Side-chain changes in a minibinder against imidazole glycerol phosphate synthase subunit HisH

The target, bacterial HisH, has the sequence: MKRPDELILIDTGVANTASIMGALARAGVRRVSASNDPERVARAERVVLPGVGAFAAAMERLERDGLDQALRERVLADRPLLAVCLGLQLLGTASLESPRARGLGIVDLVARPLAADSGRLPRPQQGWNRVDADTRCRLLGSGWAAFANGYGFTERPTGFGVATSDYGGRFVAGLERGALVACQFHPELSGEYGAELLRRFVAVRSTVLSSVPSAPAALAVGGGR

The starting binder, 63 residues long, has the sequence: HWTRRQLERIRKTLQEMEPYLKKQEAELDPDDPENSRQLAKQWKELLSFKKDFEEIWEEFLAQ

In silico complex, binder last:
């Protein structure tokens, strides 16, 4: 009876967003709007951080518009955020792709080149790969997803539910904690598997206000559902 | 600006790449020249990042 349907897709000025906007609409979002306005991002019920382009250029654009702070505050308040492809890597500390650029620092990991069996497999990965979600995941499932990445996280972060894939070495296919979910794959290109992830993200509810004190027992690690 | 913990995290990631590349080099298939070429590319990438990281580390210490 009082569900805001608006979702803000962060507009960094370089993404072709039509495919993910269409997928979000099919997942049940009544209104998907692209924006780089940090106040709209702060007010939005749901936010999607898409990933295109180089790590440093993406971080520079986020910082220029104050979106880096808005995203950090959203995650701290446990409000819905989905990060996609490069967007997952932007959550980290840094990337070897652009070592002078600092990430959002939400996940204590550094993106690196996929091992790819040191040349036995093409880099970047382009195609379908198996995703295995651990039992702590309630948004990420196991299945097949479409990947297009040469960099990724190869360590498991503490305090997250993690989904993994293998491309000549294990890497993080996705991670989640509370209302934050991120994936290295493109859910908008991943058939029913991707559509299900998007439907689950759209169903994540934000409270009217955060009545949650910092770290209450009801939001215990691994059990916050 | 960087914190020491962040730079130590980057350093650890960098240090983990070299033993992996040495192992892959020892396992090269002599009948697969694409494997050899891609491994050489990965060595060049690693060396480039090590050089950049040393500069970043020196700048941090000079603060």
């Amino acid at each position: 009876m009082k569900r805001p349907d608006e979702l803000i897709l962060i507009d960094t000025g370089v993404a072709n967003t039509a495919s993910i906007m269409g997928a979000l609409a099919r997942a049940g979002v009544r209104r998907v709007s692209a924006s780089n306005d940090p106040e709209r991002v702060a007010r939005a019920e749901r936010v999607v951080l898409p990933g295109v382009g180089a790590f440093a250029a993406a971080m520079e654009r986020l910082e220029r518009d104050g979106l880096d702070q808005a995203l950090r505050e959203r995650v701290l308040a446990d409000r819905p955020l989905l990060a996609v492809c490069l967007g997952l890597q932007l959550l980290g500390t840094a990337s070897l792709e652009s070592p002078r650029a600092r990430g959002l620092g939400i996940v204590d990991l550094v993106a690196r080149p996929l091992a790819a069996d040191s040349g036995r497999l093409p880099r970047p990965q382009q195609g379908w790969n198996r995703v295995d979600a651990d039992t702590r995941c309630r948004l990420l499932g196991s299945g097949w997803a479409a990947f297009a990445n040469g960099y990724g996280f190869t360590e498991r972060p503490t305090g997250f539910g993690v989904a993994t894939s293998d491309y000549g070495g294990r890497f993080v296919a996705g991670l989640e904690r509370g209302a934050l979910v991120a994936c290295q794959f493109h859910p908008e290109l991943s058939g029913e598997y991707g559509a299900e992830l998007l439907r689950r993200f759209v169903a994540v509810r934000s409270t009217v206000l955060s009545s949650v004190p910092s770290a209450p027992a009801a939001l215990a690690v691994g059990g916050g559902r | 600006h960087w914190t020491r913990r962040q730079l130590e995290r980057i350093r650890k990631t960098l240090q983990e790449m070299e033993p992996y590349l040495k192992k892959q080099e020892a396992e090269l298939d002599p009948d697969d020249p694409e494997n050899s070429r891609q491994l050489a590319k990965q060595w060049k990438e690693l060396l480039s990042f090590k050089k950049d990281f040393e500069e970043i580390w020196e700048e941090f210490l000079a603060q």

The site is a stretch of target loops running mainly from T93 to R123, with E155 nearby. It combines nonpolar residues (A94, L96, P99, V110) with several arginines and the acidic D108 and E155. The binder lays two helices against this surface. All structures and effects on binding described here are computed rather than measured, and they may be mistaken. Each design is compared with the template, the best sequence up to that point.

The first design makes the change F49A in the binder's second helix, where the phenylalanine rests on target L96 and P99. The calculation favors it, and it becomes the template. A49 still touches P99, while binder T13 now reaches L96 and binder D29 pairs with target R120. Removing the ring may let the helices settle more comfortably against the loops.

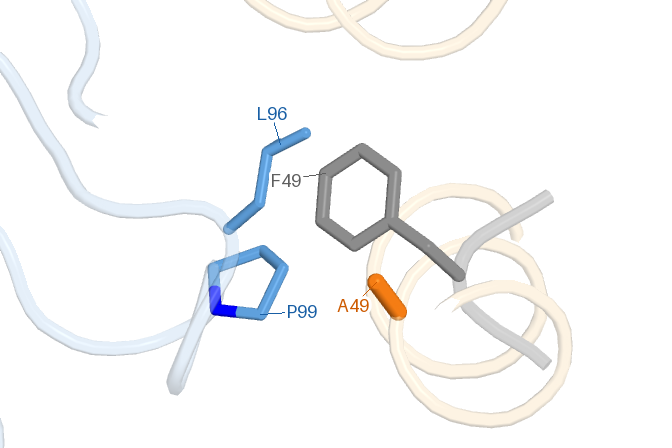
F49A beside target L96 and P99, with the old side chain in gray, the new one in orange and target residues in blue. Dashes in these pictures mark polar contacts in a single prediction; the text goes by what most predictions agree on, which may be fewer bonds.

H1N alters the binder's first residue, which makes a backbone hydrogen bond to target R102. Predicted affinity is far lower, and histidine stays. Asparagine keeps that bond, and although the salt bridge from binder D29 to target R120 disappears, the contacts do not readily explain so large a drop.

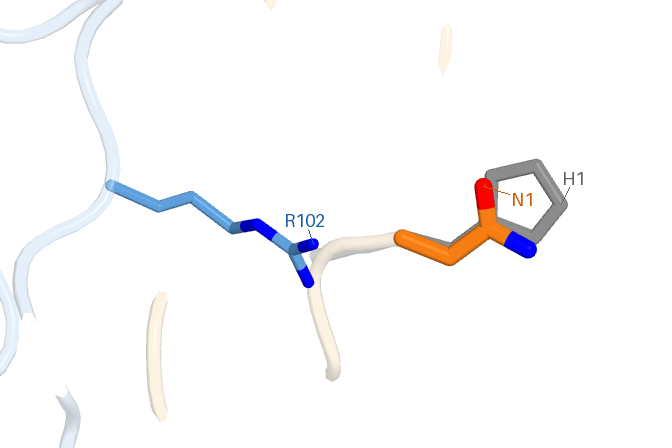
H1N shown with target R102.

In the first helix, R5E reverses the charge of a residue that forms a salt bridge with target D108. This design is a poorer predicted binder and is set aside. E5 places a carboxylate near that of D108, probably turning attraction into repulsion. Binder Y20 gains contact with target S118, and binder E27 replaces D29 as the partner of target R120, apparently without compensating.

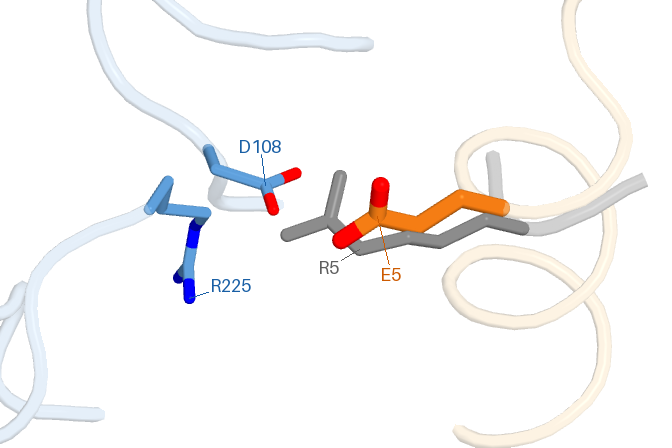
R5E with target D108 and R225.

Q38L replaces a glutamine in the second helix that only grazes target P122 and R123. The change is expected to reduce affinity and is not kept. Leucine merely brushes R123, and the binder's D29 bridge is again absent. A nonpolar side chain may have little to gain where it finds so little to cover.

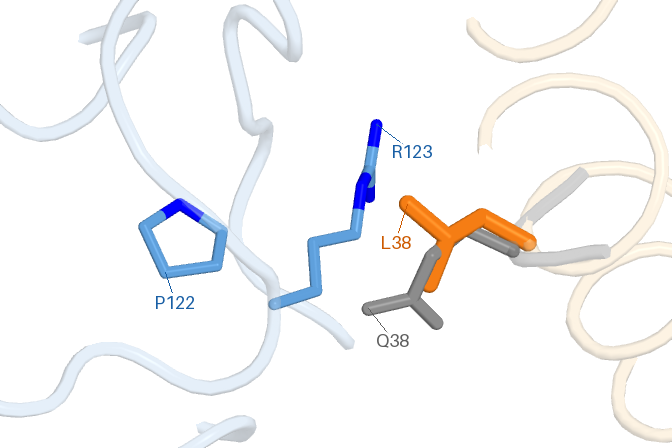
Q38L near target P122 and R123.

The next design carries Q24H, at a glutamine that hydrogen bonds to the backbone of target A116 and lies against G119. It is strongly disfavored by the calculation. Histidine touches target D117 instead, and the binder's D29 bridge is lost too. The shorter, stiffer side chain seems unable to reproduce the fit of the amide to this loop, and Q24 is retained.

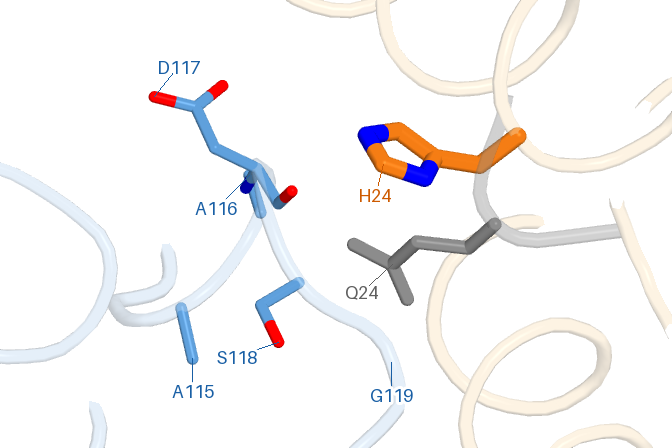
Q24H along the target loop from A115 to G119.

E16Y removes a glutamate with mixed surroundings, paired with target R112 but close to the like charge of E155. Predicted affinity is lower, so the template stands. Tyrosine finds no lasting contact, while binder L28 gains one with target G119 and binder D29 loses its bridge. The attraction to R112 plausibly outweighs the cost of sitting near E155.

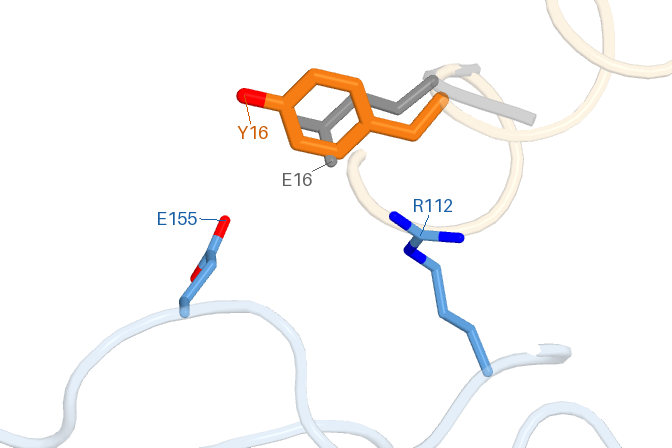
E16Y with target R112 and E155.

R9L changes a well-connected arginine in the first helix, which bridges to target D108 and E155, hydrogen bonds to the D108 backbone and lies along D108, L109 and V110. The change is predicted to boost binding and joins F49A in the template. Leucine gives up the polar bonds but still rests on all three residues. The arginine's bonds may not repay the cost of stripping water from its charge, whereas leucine covers the same patch more cheaply.

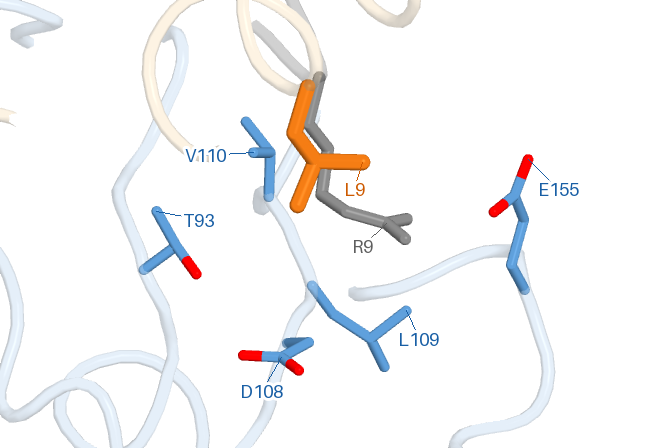
R9L among target T93, D108, L109, V110 and E155.

A49K returns to position 49, where alanine touches target P99. The result is a poorer predicted binder, and alanine remains. Lysine contacts target L96 and P99 and bonds to the E97 backbone, but binder Q24 and N35 lose their hydrogen bonds to target A116 and G119, and binder D52 leaves P99. As with phenylalanine, a large side chain here appears to gain local contacts at the expense of the wider fit.

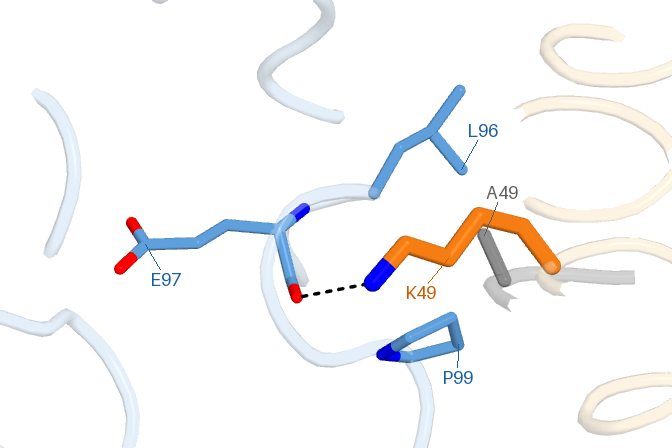
A49K beside target L96, E97 and P99.

Y20E exchanges a first-helix tyrosine, which leans on target A116 and D117, for glutamate. Predicted affinity is higher, and the change is carried forward with F49A and R9L. E20 forms a salt bridge with target R112, while binder Q24 loses its bond to A116 and its contact with G119. The new charge pair is likely worth more than the interactions surrendered.

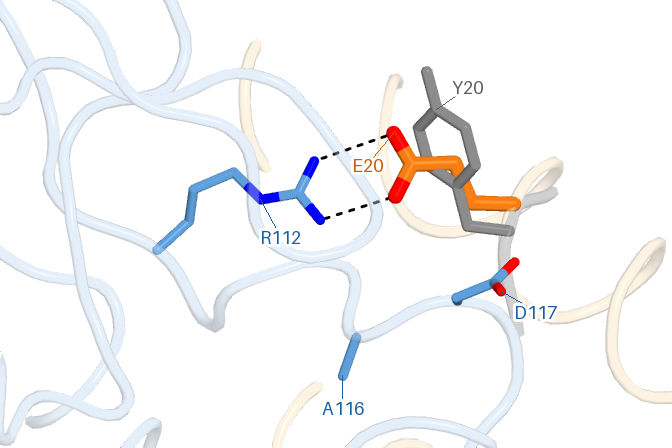
Y20E with target R112, A116 and D117.

D52E lengthens an acidic side chain in the second helix that sits against target P99 and R100. Predicted binding is essentially unchanged, and the template keeps aspartate. Glutamate preserves both contacts and adds a hydrogen bond to the R100 backbone, and binder E27 gains a backbone bond to target R120. The cost of ordering a more flexible side chain may offset these additions.

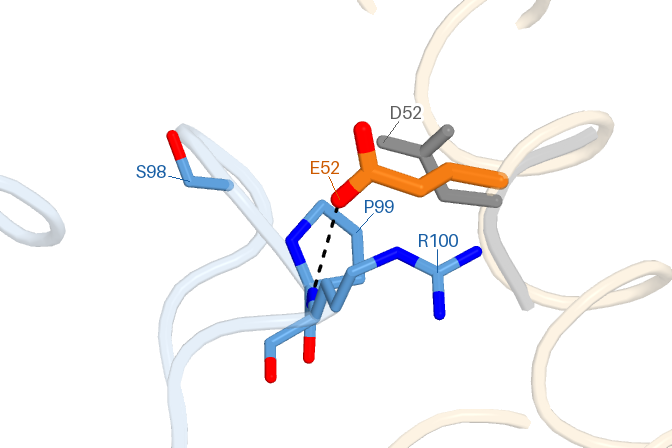
D52E next to target S98, P99 and R100.

R5F puts an aromatic ring in place of the arginine that both touches target D108 and pairs with its charge. The calculation shows no clear preference, so R5 stays. Phenylalanine still lies against D108, and binder L9 gains contact with target T93. Taken with R5E, this suggests that the salt bridge is replaceable but a negative charge is unwelcome.

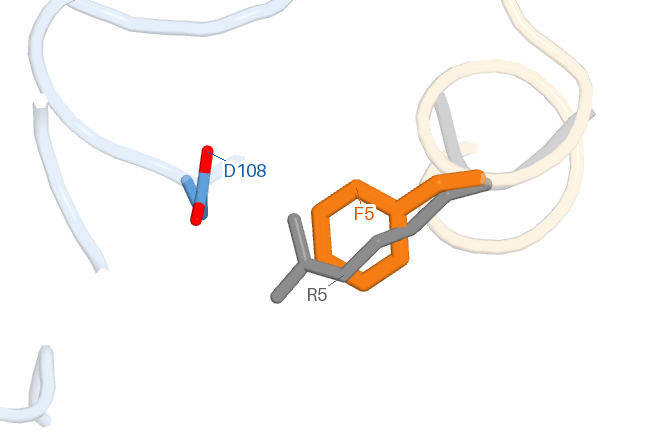
R5F beside target D108.

I56L swaps the isoleucine lying on target P99 and R100 for its isomer. Expected affinity is about the same, and the change is not adopted. Leucine only skims those two residues, which suggests that close packing at this position contributes little.

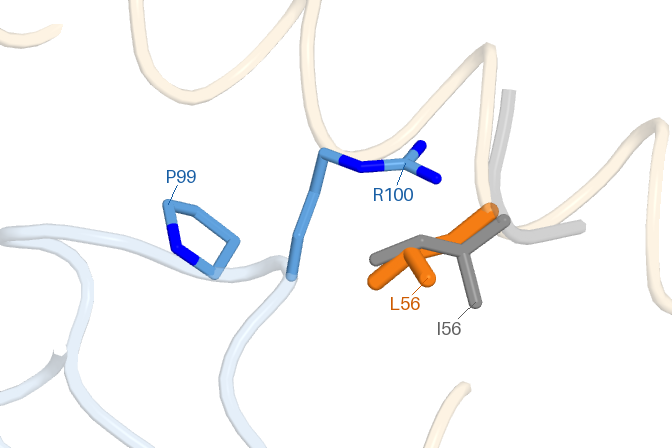
I56L with target P99 and R100.

E27K reverses the charge of a first-helix residue in marginal contact with target S118. The design is neither favored nor disfavored, leaving the template as it is. K27 makes a backbone hydrogen bond to target R120, but the side chain probably remains too exposed for its charge to matter much.

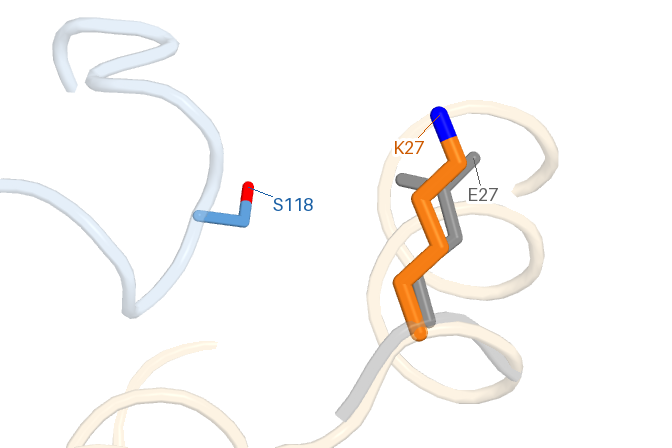
E27K near target S118.

Q24Y revisits the glutamine at position 24, which in the present template rests on target S118. The change is predicted to diminish binding and is dropped. Tyrosine spreads over target S118, G119 and R120, so lost contact is not the explanation. Since histidine also fares poorly, this loop may accommodate a slender, flexible side chain better than a ring.

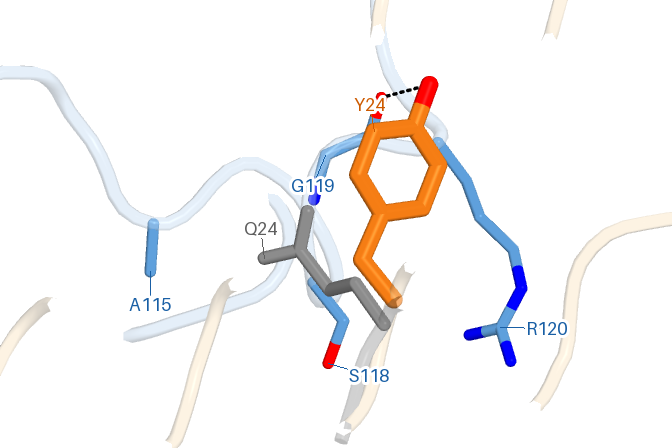
Q24Y with target A115, S118, G119 and R120.

N35R replaces a second-helix asparagine that hydrogen bonds to the backbone of target S118. Predicted affinity holds about level, and asparagine is kept. Arginine bonds to the backbones of S118 and G119 and lies against target R120. Binder E27 also pairs with R120, and binder K41 is no longer close to target R123. Repulsion between R35 and R120 may cancel these gains.

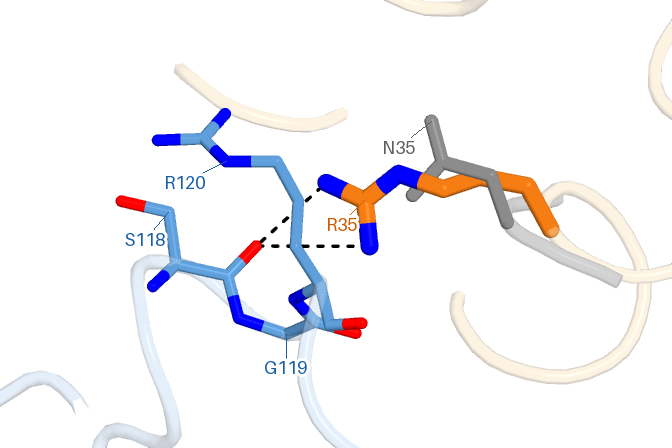
N35R beside target S118, G119 and R120.

The best design overall combines F49A, R9L and Y20E and is a far better predicted binder than the starting sequence. Its interface is modelled with confidence, and its sequence is: HWTRRQLELIRKTLQEMEPELKKQEAELDPDDPENSRQLAKQWKELLSAKKDFEEIWEEFLAQ

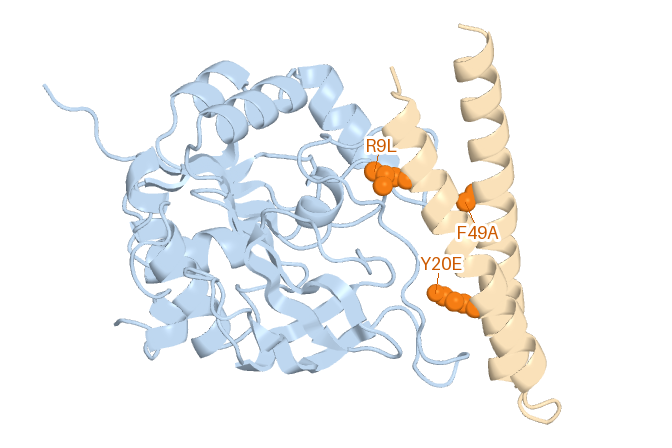
The final complex, with the target in pale blue, the binder in pale orange and the side chains changed by F49A, R9L and Y20E as orange spheres.

Against this target, the predictions favor a first helix with a largely nonpolar contact face and acidic side chains near target R112. Leucine is preferred to arginine at binder position 9, and glutamate to tyrosine at 20. Glutamate is also preferred at 16, although E20 holds the R112 bridge in the final model. Binder W2, I10, T13, L14 and M17 cover target A94, L96, V110 and P113, while E45, E55 and E59 on the second helix pair with target R123 and R100; these roles rest on the model alone, since none of those positions is varied. Position 49 does best with a small side chain against target P99, and H1 and Q24 are worth preserving.

The calculations disfavor bulk at binder position 49, rings at 24, leucine at 38 and a negative charge at 5, beside target D108. They tolerate phenylalanine at 5 and the changes tried at 27, 35, 52 and 56. Side chains that suit the shape and charge of these loops appear to matter more to predicted affinity than simply adding contacts.